# Designing a nanobody against a (2Fe-2S) ferredoxin domain

The target is a (2Fe-2S) ferredoxin domain-containing protein from Eubacteriales. The site combines a helical face, the edge of a strand and nearby loops, with a hydrophobic patch beside several polar and charged side chains.

Target sequence: MEISVCVGSSCFLRGAPQVLEALQREIASHRLEQKVILKGSFCLNSCTRGVTVVLDQQVFTGVLPEAVPELFLSHVLAKLALQ

Starting nanobody: QVQLQESGGGLVQAGGSLRLSCAASGGTGFIFRMAWFRQAPGKAREFAAGISYLGSIIDYEDSVKGRFTISRDNAKNTMYLQMNSLKPEDTAVYYCAAQSLDRITPRREEDLYAYWGKGTQVTVSS

Modelled complex:
């Protein structure tokens, strides 16, 4: 499974570093370092209300750092449980 | 391209302290993770310590836990390694490394670090 976070100028100002650290913490706490690839990208869409995150080809806009644990549960853990 | 320059290496007696610095320059991009690797004479280069951009995710190799403290000053684009209670076994070339954004997990593997300094020698004598 692959997770991409927009790190372009707009997303950086809206909390991309915080979202990356929150995602890395979720991956570590669930011991998923071997199953989940986390990366940054400069070529994502605009981040007008938060950070753009792509989870396994699904695009999520407006992601805030505090929303990451719920997003991870519903779209990462749930998908890995079906495998 | 990101350029990394280490400083602060040298000769110190066992039980002593050193502080290493790594200044990053030349790149225009965001550096999420920086790390220190070390290579003892005749050994493979190994992970010593790593730190995320905000400092909330810190990793230490077991043999340095409690003695080494990694930190980072993003305003100066500089990472630090405070090395206390040094032992002869800590003698190595210490390399600063910076992660590319192409793969941020796992956190300790050498292959995840795209940018490297030239290294600074640390020698711990009895």
């Amino acid at each position: 499974m692959e997770i991409s976070v927009c790190v372009g100028s707009s997303c950086f100002l809206r909390g991309a570093p915080q979202v990356l650290e929150a995602l890395q913490r979720e991956i570590a706490s669930h011991r998923l370092e071997q199953k989940v690839i986390l990366k940054g990208s400069f070529c994502l869409n605009s981040c007008t209300r938060g950070v753009t995150v792509v989870l396994d080809q699904q695009v999520f806009t407006g992601v805030l750092p505090e929303a990451v644990p719920e997003l991870f549960l519903s779209h990462v853990l749930a998908k890995l449980a079906l495998q | 391209q990101v350029q990394l320059q280490e400083s602060g290496g040298g000769l110190v007696q066992a039980g002593g302290s050193l502080r290493l610095s790594c200044a990053a320059s030349g790149g225009t991009g965001f550096i999420f993770r920086m790390a220190w690797f070390r290579q003892a004479p005749g050994k493979a280069r190994e992970f010593a310590a790593g730190i995320s951009y905000l400092g909330s995710i810190i990793d230490y190799e077991d043999s340095v836990k409690g003695r080494f403290t990694i930190s980072r000053d993003n305003a100066k684009n500089t990472m630090y390694l405070q090395m206390n209670s040094l032992k002869p076994e800590d003698t190595a070339v210490y390399y600063c490394a910076a992660q590319s954004l192409d793969r941020i997990t796992p956190r300790r593997e050498e292959d995840l670090y795209a940018y490297w300094g030239k290294g600074t020698q640390v020698t711990v004598s009895s």

Numbering runs sequentially along each chain and follows no antibody scheme. At the start, the binder's CDR1 loop covers target Val7, Phe12, Pro17 and Leu20, CDR2 gathers around target Glu21, and CDR3 runs along the target strand from Ile37 to Gly40.

All structures and outcomes here are computed predictions, not measurements. Each mutant is compared with the template, meaning the best design so far.

1. Is Leu54Asp in the binder's CDR2 a gain, a loss or a wash? A large predicted loss. Leu54 rests against target Pro17, Gln18 and Glu21, and its backbone hydrogen-bonds to that glutamate. With aspartate there is no reliable model of the complex, so its contacts are unknown. Replacing a hydrophobic side chain with a negative charge beside Glu21 is a plausible cause.

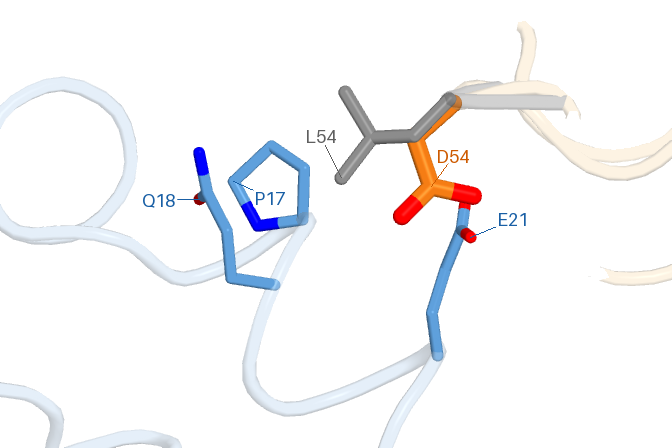
Leu54Asp laid onto the earlier design's pose, with the old side chain in gray, the new one in orange and target Pro17, Gln18 and Glu21 in blue. Throughout, dashed lines are the polar contacts of just the one model drawn; the text counts only contacts that most of the models share.

2. Will the target be bound less tightly after Pro106Gly in CDR3? No, more tightly, by prediction. Proline leans on target Glu33, whereas glycine only grazes target Gln24. Next door, the backbone of binder Thr105 gains a hydrogen bond to Gln24, although binder Phe32 loses touch with that residue and binder Arg103 leaves target Ile37. Removing proline's rigid ring may let the loop settle more comfortably. This mutant becomes the template.

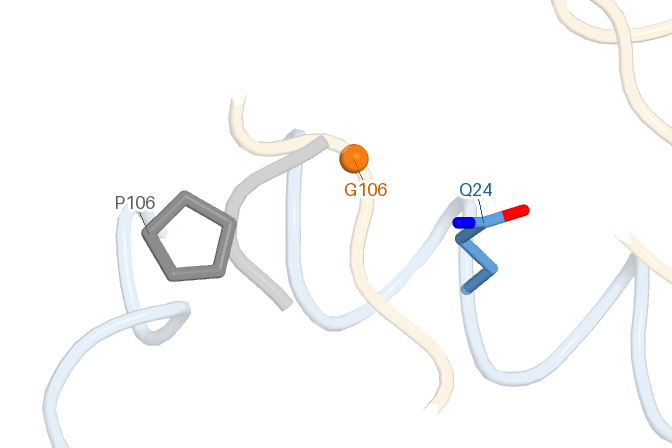
Pro106Gly beside target Gln24, with the old binder laid onto the new pose.

3. Should Arg107Tyr in CDR3 be considered a gain-of-binding mutant? No, it is predicted to lose a great deal of binding. Arg107 lies against target Glu33 and Gln34, while tyrosine finds no lasting contact. The long, positive arginine probably suits this acidic loop in a way that a neutral ring cannot, and the template keeps it.

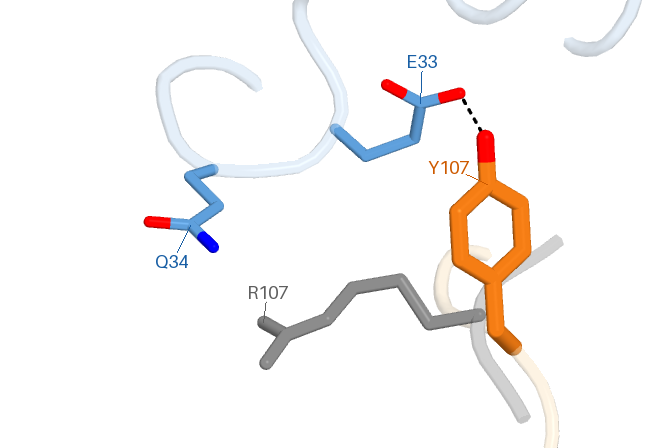
Arg107Tyr with target Glu33 and Gln34.

4. A quick check on Leu54Tyr in CDR2: gain, loss or wash? A heavy loss in the prediction. Leucine's fit against target Pro17, Gln18 and Glu21 gives way to a complex that cannot be placed with confidence. Tyrosine is uncharged, so repulsion cannot be the whole story at this position. Leucine's size and nonpolar shape seem to matter as well.

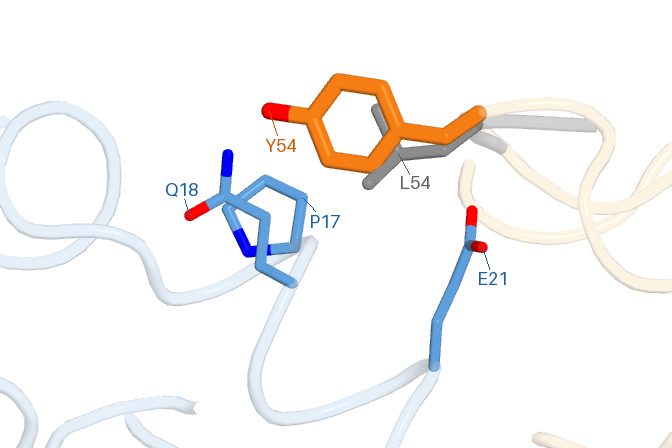
Leu54Tyr with target Pro17, Gln18 and Glu21.

5. Does Ser52Pro in CDR2 loosen the hold on the target? Yes, the modelled hold is far weaker. Serine hydrogen-bonds to target Glu21, while proline can only sit against it. Binder Tyr53 also loses its backbone hydrogen bond to Glu21, and binder Ile57 loses contact with it. New contacts with target Gln24 do not compensate, which suggests that the network around the glutamate is important.

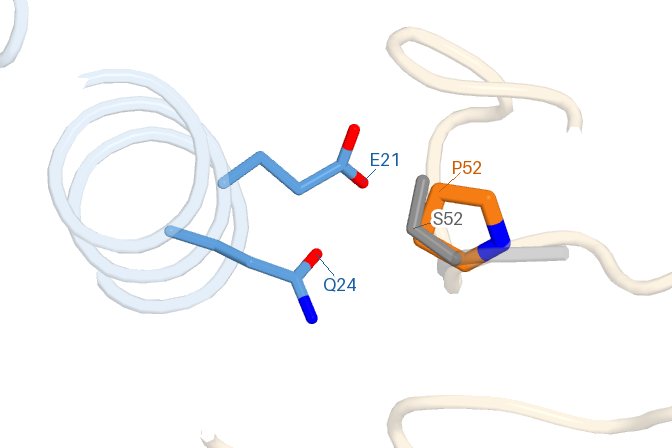
Ser52Pro with target Glu21 and Gln24.

6. Does Asp102Gly in CDR3 count as a gain of binding? No, computed binding falls sharply. Aspartate only brushes target Ile37, Leu38 and Lys39, and glycine is just as marginal near target Lys39 and Gly40, so direct contacts explain little. Elsewhere, binder Arg107 leaves target Glu33 and binder Thr105 trades its hydrogen bond with target Gln24 for one with target Val36. Asp102 may help to shape the loop.

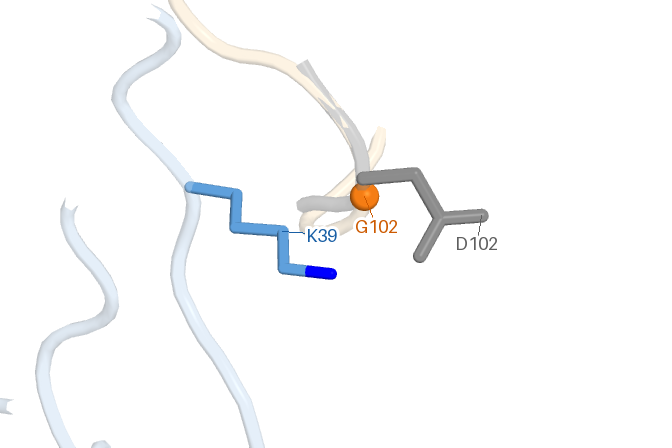
Asp102Gly with target Lys39.

7. Gain, loss or wash for Leu101Gln in CDR3? A predicted loss. Both residues form a backbone-to-backbone hydrogen bond with target Gly40 and lie against it and target Phe42. However, binder Thr28 loses contact with Phe42, and binder Thr105 loses its bond to target Gln24. A polar amide is probably a poorer partner for the aromatic ring than leucine is.

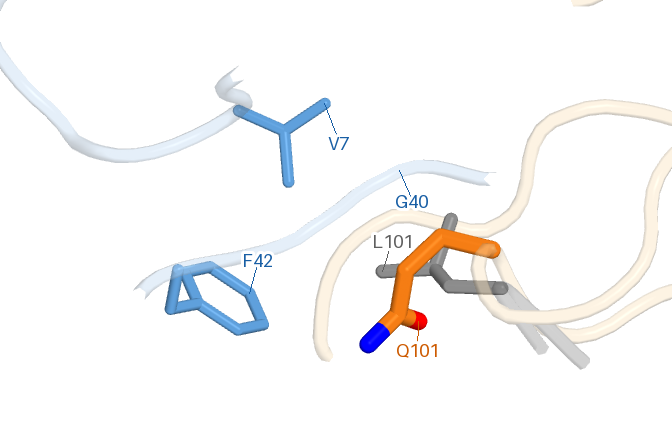
Leu101Gln with target Val7, Gly40 and Phe42.

8. Will the target be held less tightly after Gly106Arg in CDR3? No, about equally tightly, according to the prediction. Where glycine hardly reaches target Gln24, arginine lies against both Gln24 and Ala28 of the target, but the backbone hydrogen bond from binder Thr105 to Gln24 disappears. These effects may cancel out, and glycine stays in the template.

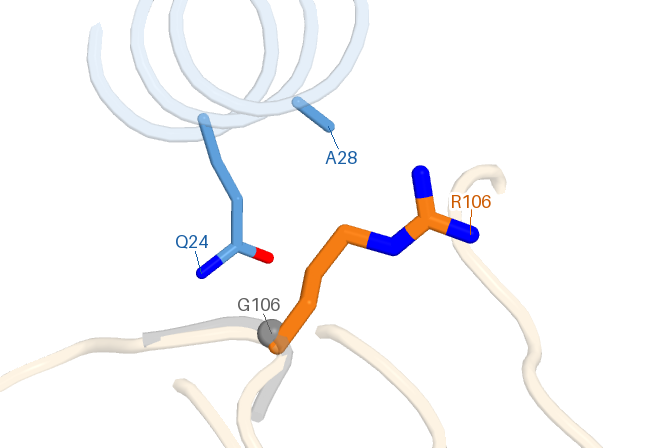
Gly106Arg with target Gln24 and Ala28.

9. Is Ile57Gln in CDR2 a gain-of-binding substitution? No, it is expected to bind far more weakly. Isoleucine spans Glu21, Gln24 and Arg25 on the target helix. Glutamine hydrogen-bonds to Gln24 but no longer touches its neighbors. Even polar side chains have carbon stems that a hydrophobic residue can cover, and here that coverage appears to be worth more than the new bond.

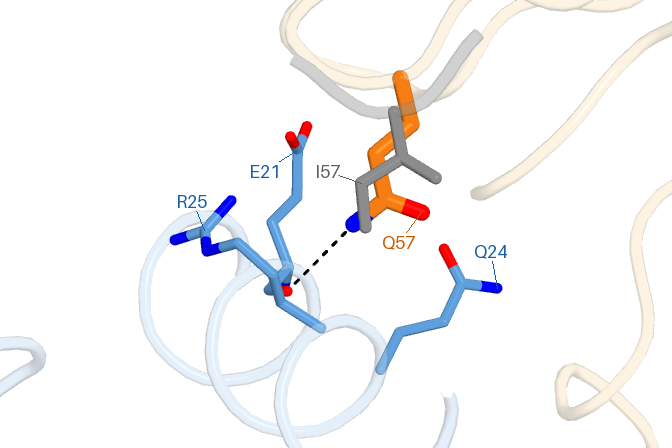
Ile57Gln with target Glu21, Gln24 and Arg25.

10. A quick check on Asp102Glu in CDR3: gain, loss or wash? A large computed loss. Like aspartate, glutamate only skims target Lys39. As with glycine, binder Arg107 leaves target Glu33, and binder Thr105 switches its hydrogen bond from target Gln24 to target Val36. Since keeping the charge is not enough, the loop may depend on aspartate's exact length.

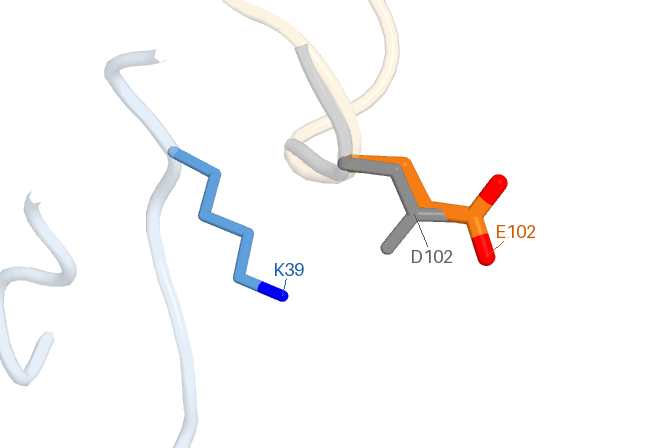
Asp102Glu with target Lys39.

11. Does Gly106Thr in CDR3 weaken the grip on the target? No, the predicted grip is tighter. Threonine settles against target Gln24, which glycine scarcely reaches, and hydrogen-bonds to target Glu33. Binder Arg33 gains a hydrogen bond to Gln24 as binder Thr105 loses one. Bridging the target's helix and loop may be what sets threonine apart from the other residues tried here. It is carried into the template.

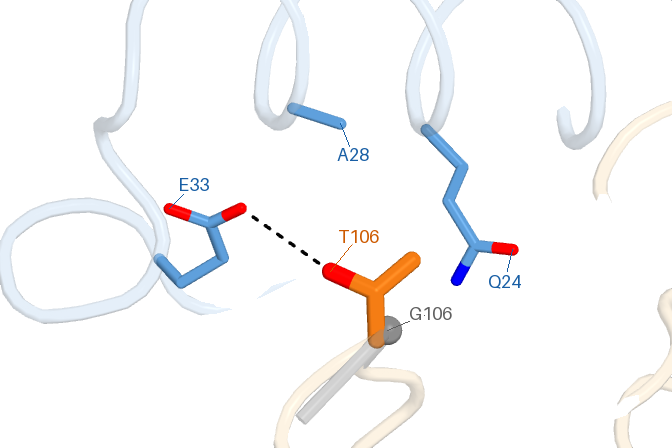
Gly106Thr with target Gln24, Ala28 and Glu33.

12. Should Glu110Pro in CDR3 be considered a gain of binding? No, the predicted effect is about neutral. Neither residue makes a lasting contact with the target, and the rest of the interface is unchanged. This part of the loop seems to tolerate both losing a charge and stiffening its backbone. The template keeps glutamate.

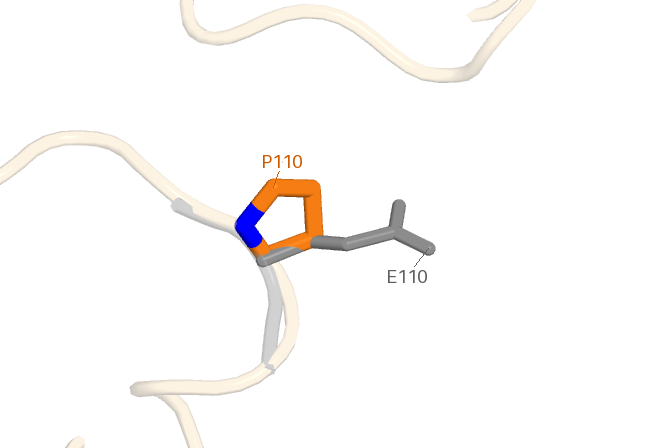
Glu110Pro, with no target residue close enough to be drawn.

13. Is Leu54Trp in CDR2 a gain, a loss or a wash? A modelled loss, though milder than with aspartate or tyrosine. Tryptophan keeps leucine's contacts with target Pro17, Gln18 and Glu21, including the backbone hydrogen bond. However, the backbone of binder Ser56 loses its own bond to Glu21. The large ring may supply hydrophobic surface while fitting less neatly than leucine.

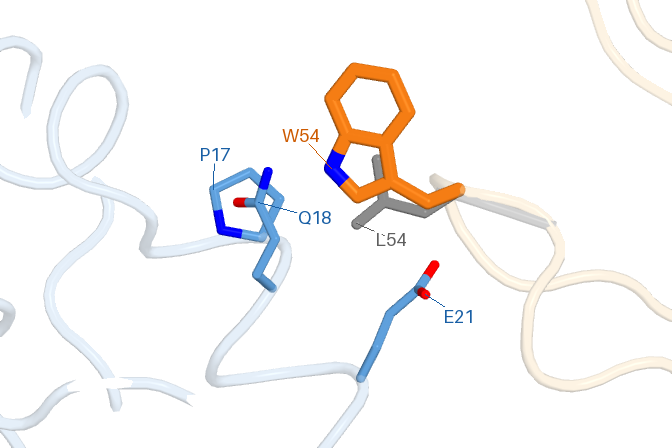
Leu54Trp with target Pro17, Gln18 and Glu21.

14. Will the target be bound less tightly after Phe30Ile in CDR1? No, predicted binding is about the same. Phenylalanine covers target Val7, Phe12 and Leu20, while the smaller isoleucine reaches only Phe12. Binder Phe32 picks up contacts with target Val7 and Pro17, which may make up the difference. Phe30 remains in the template.

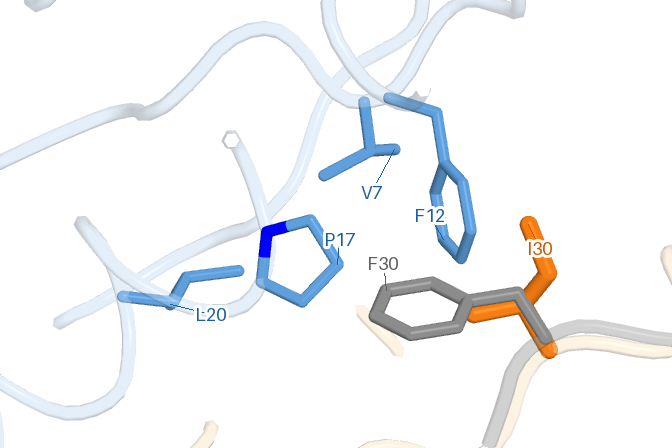
Phe30Ile with target Val7, Phe12, Pro17 and Leu20.

15. Does Ser52Tyr in CDR2 qualify as a gain-of-binding mutant? No, it loses binding in the prediction. Serine's hydrogen bond to target Glu21 is gone, and tyrosine makes only glancing contact with target Gln24. As with proline, binder Tyr53 loses its backbone bond to Glu21. Tyrosine has a hydroxyl too, but probably holds it too far out to do serine's job.

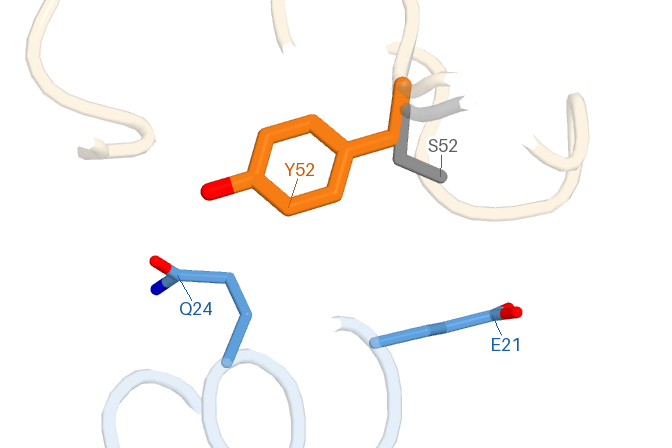
Ser52Tyr with target Glu21 and Gln24.

16. Gain, loss or wash for Phe32Pro in CDR1? A predicted gain. Phenylalanine touches target Leu20 and Glu21, whereas proline has no stable contact. Binder Ser52 now sits against Glu21 and binder Ile104 against target Gln24, but binder Arg33, Ser56 and Thr106 each give up an interaction. The contacts do not explain the gain, although proline may favor a useful loop shape. This mutant becomes the template.

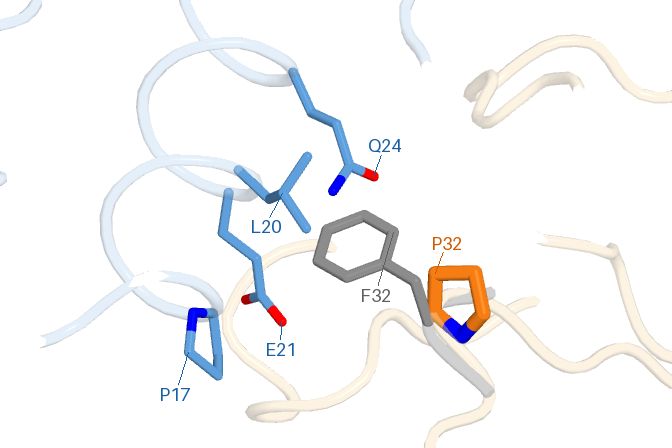
Phe32Pro with target Pro17, Leu20, Glu21 and Gln24.

17. Is the target held less tightly after Ser52Asp in CDR2? Yes, less tightly, as modelled. Serine's hydrogen bond to target Glu21 is replaced by a negative charge close to that glutamate, and the backbones of binder Tyr53 and Leu54 lose their bonds to it. As with proline and tyrosine, the missing small donor is the likely problem, here combined with repulsion.

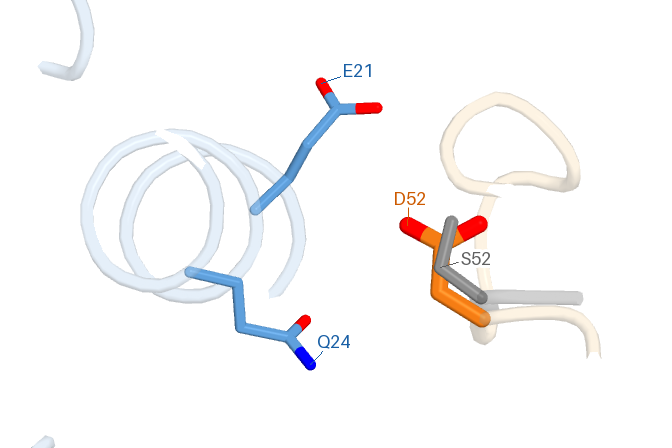
Ser52Asp with target Glu21 and Gln24.

The best design overall is mutant 16, which differs from the start by Phe32Pro and Pro106Thr, the latter reached by way of glycine. It is predicted to bind far better than the starting nanobody, and its interface is modelled with confidence.

Final sequence: QVQLQESGGGLVQAGGSLRLSCAASGGTGFIPRMAWFRQAPGKAREFAAGISYLGSIIDYEDSVKGRFTISRDNAKNTMYLQMNSLKPEDTAVYYCAAQSLDRITTRREEDLYAYWGKGTQVTVSS

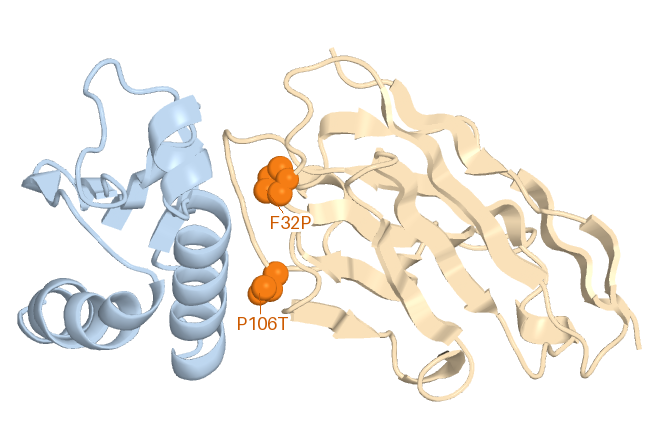
The final complex, with the target in pale blue, the binder in pale orange and the side chains changed by Phe32Pro and Pro106Thr as orange spheres.

On the target's helix, the predictions favor a CDR2 that surrounds Glu21 with hydrogen-bond donors: the side chains of binder Ser52 and Ser56, and the backbones of binder Tyr53 and Leu54. Position 52 does best with its small hydroxyl, while 54 and 57 do best with branched hydrophobic side chains lying along the helix.

In CDR3, they favor hydrophobic Leu101 and Ile104, whose backbones pair with target Gly40 and Leu38, along with Arg107 against target Glu33 and Gln34. Threonine is the best residue tried at binder position 106, and aspartate at 102, even though the latter scarcely meets the target. In CDR1, Phe30 covers the hydrophobic patch, with isoleucine doing about as well when binder Phe32 is present. Proline is preferred at 32 despite making no lasting contact.

The predictions argue against acidic residues beside target Glu21, bulky rings at binder positions 52 and 54, proline at 52, and glutamine in place of Ile57 or Leu101. They also disfavor tyrosine at binder position 107, and even a change as conservative as glutamate at 102.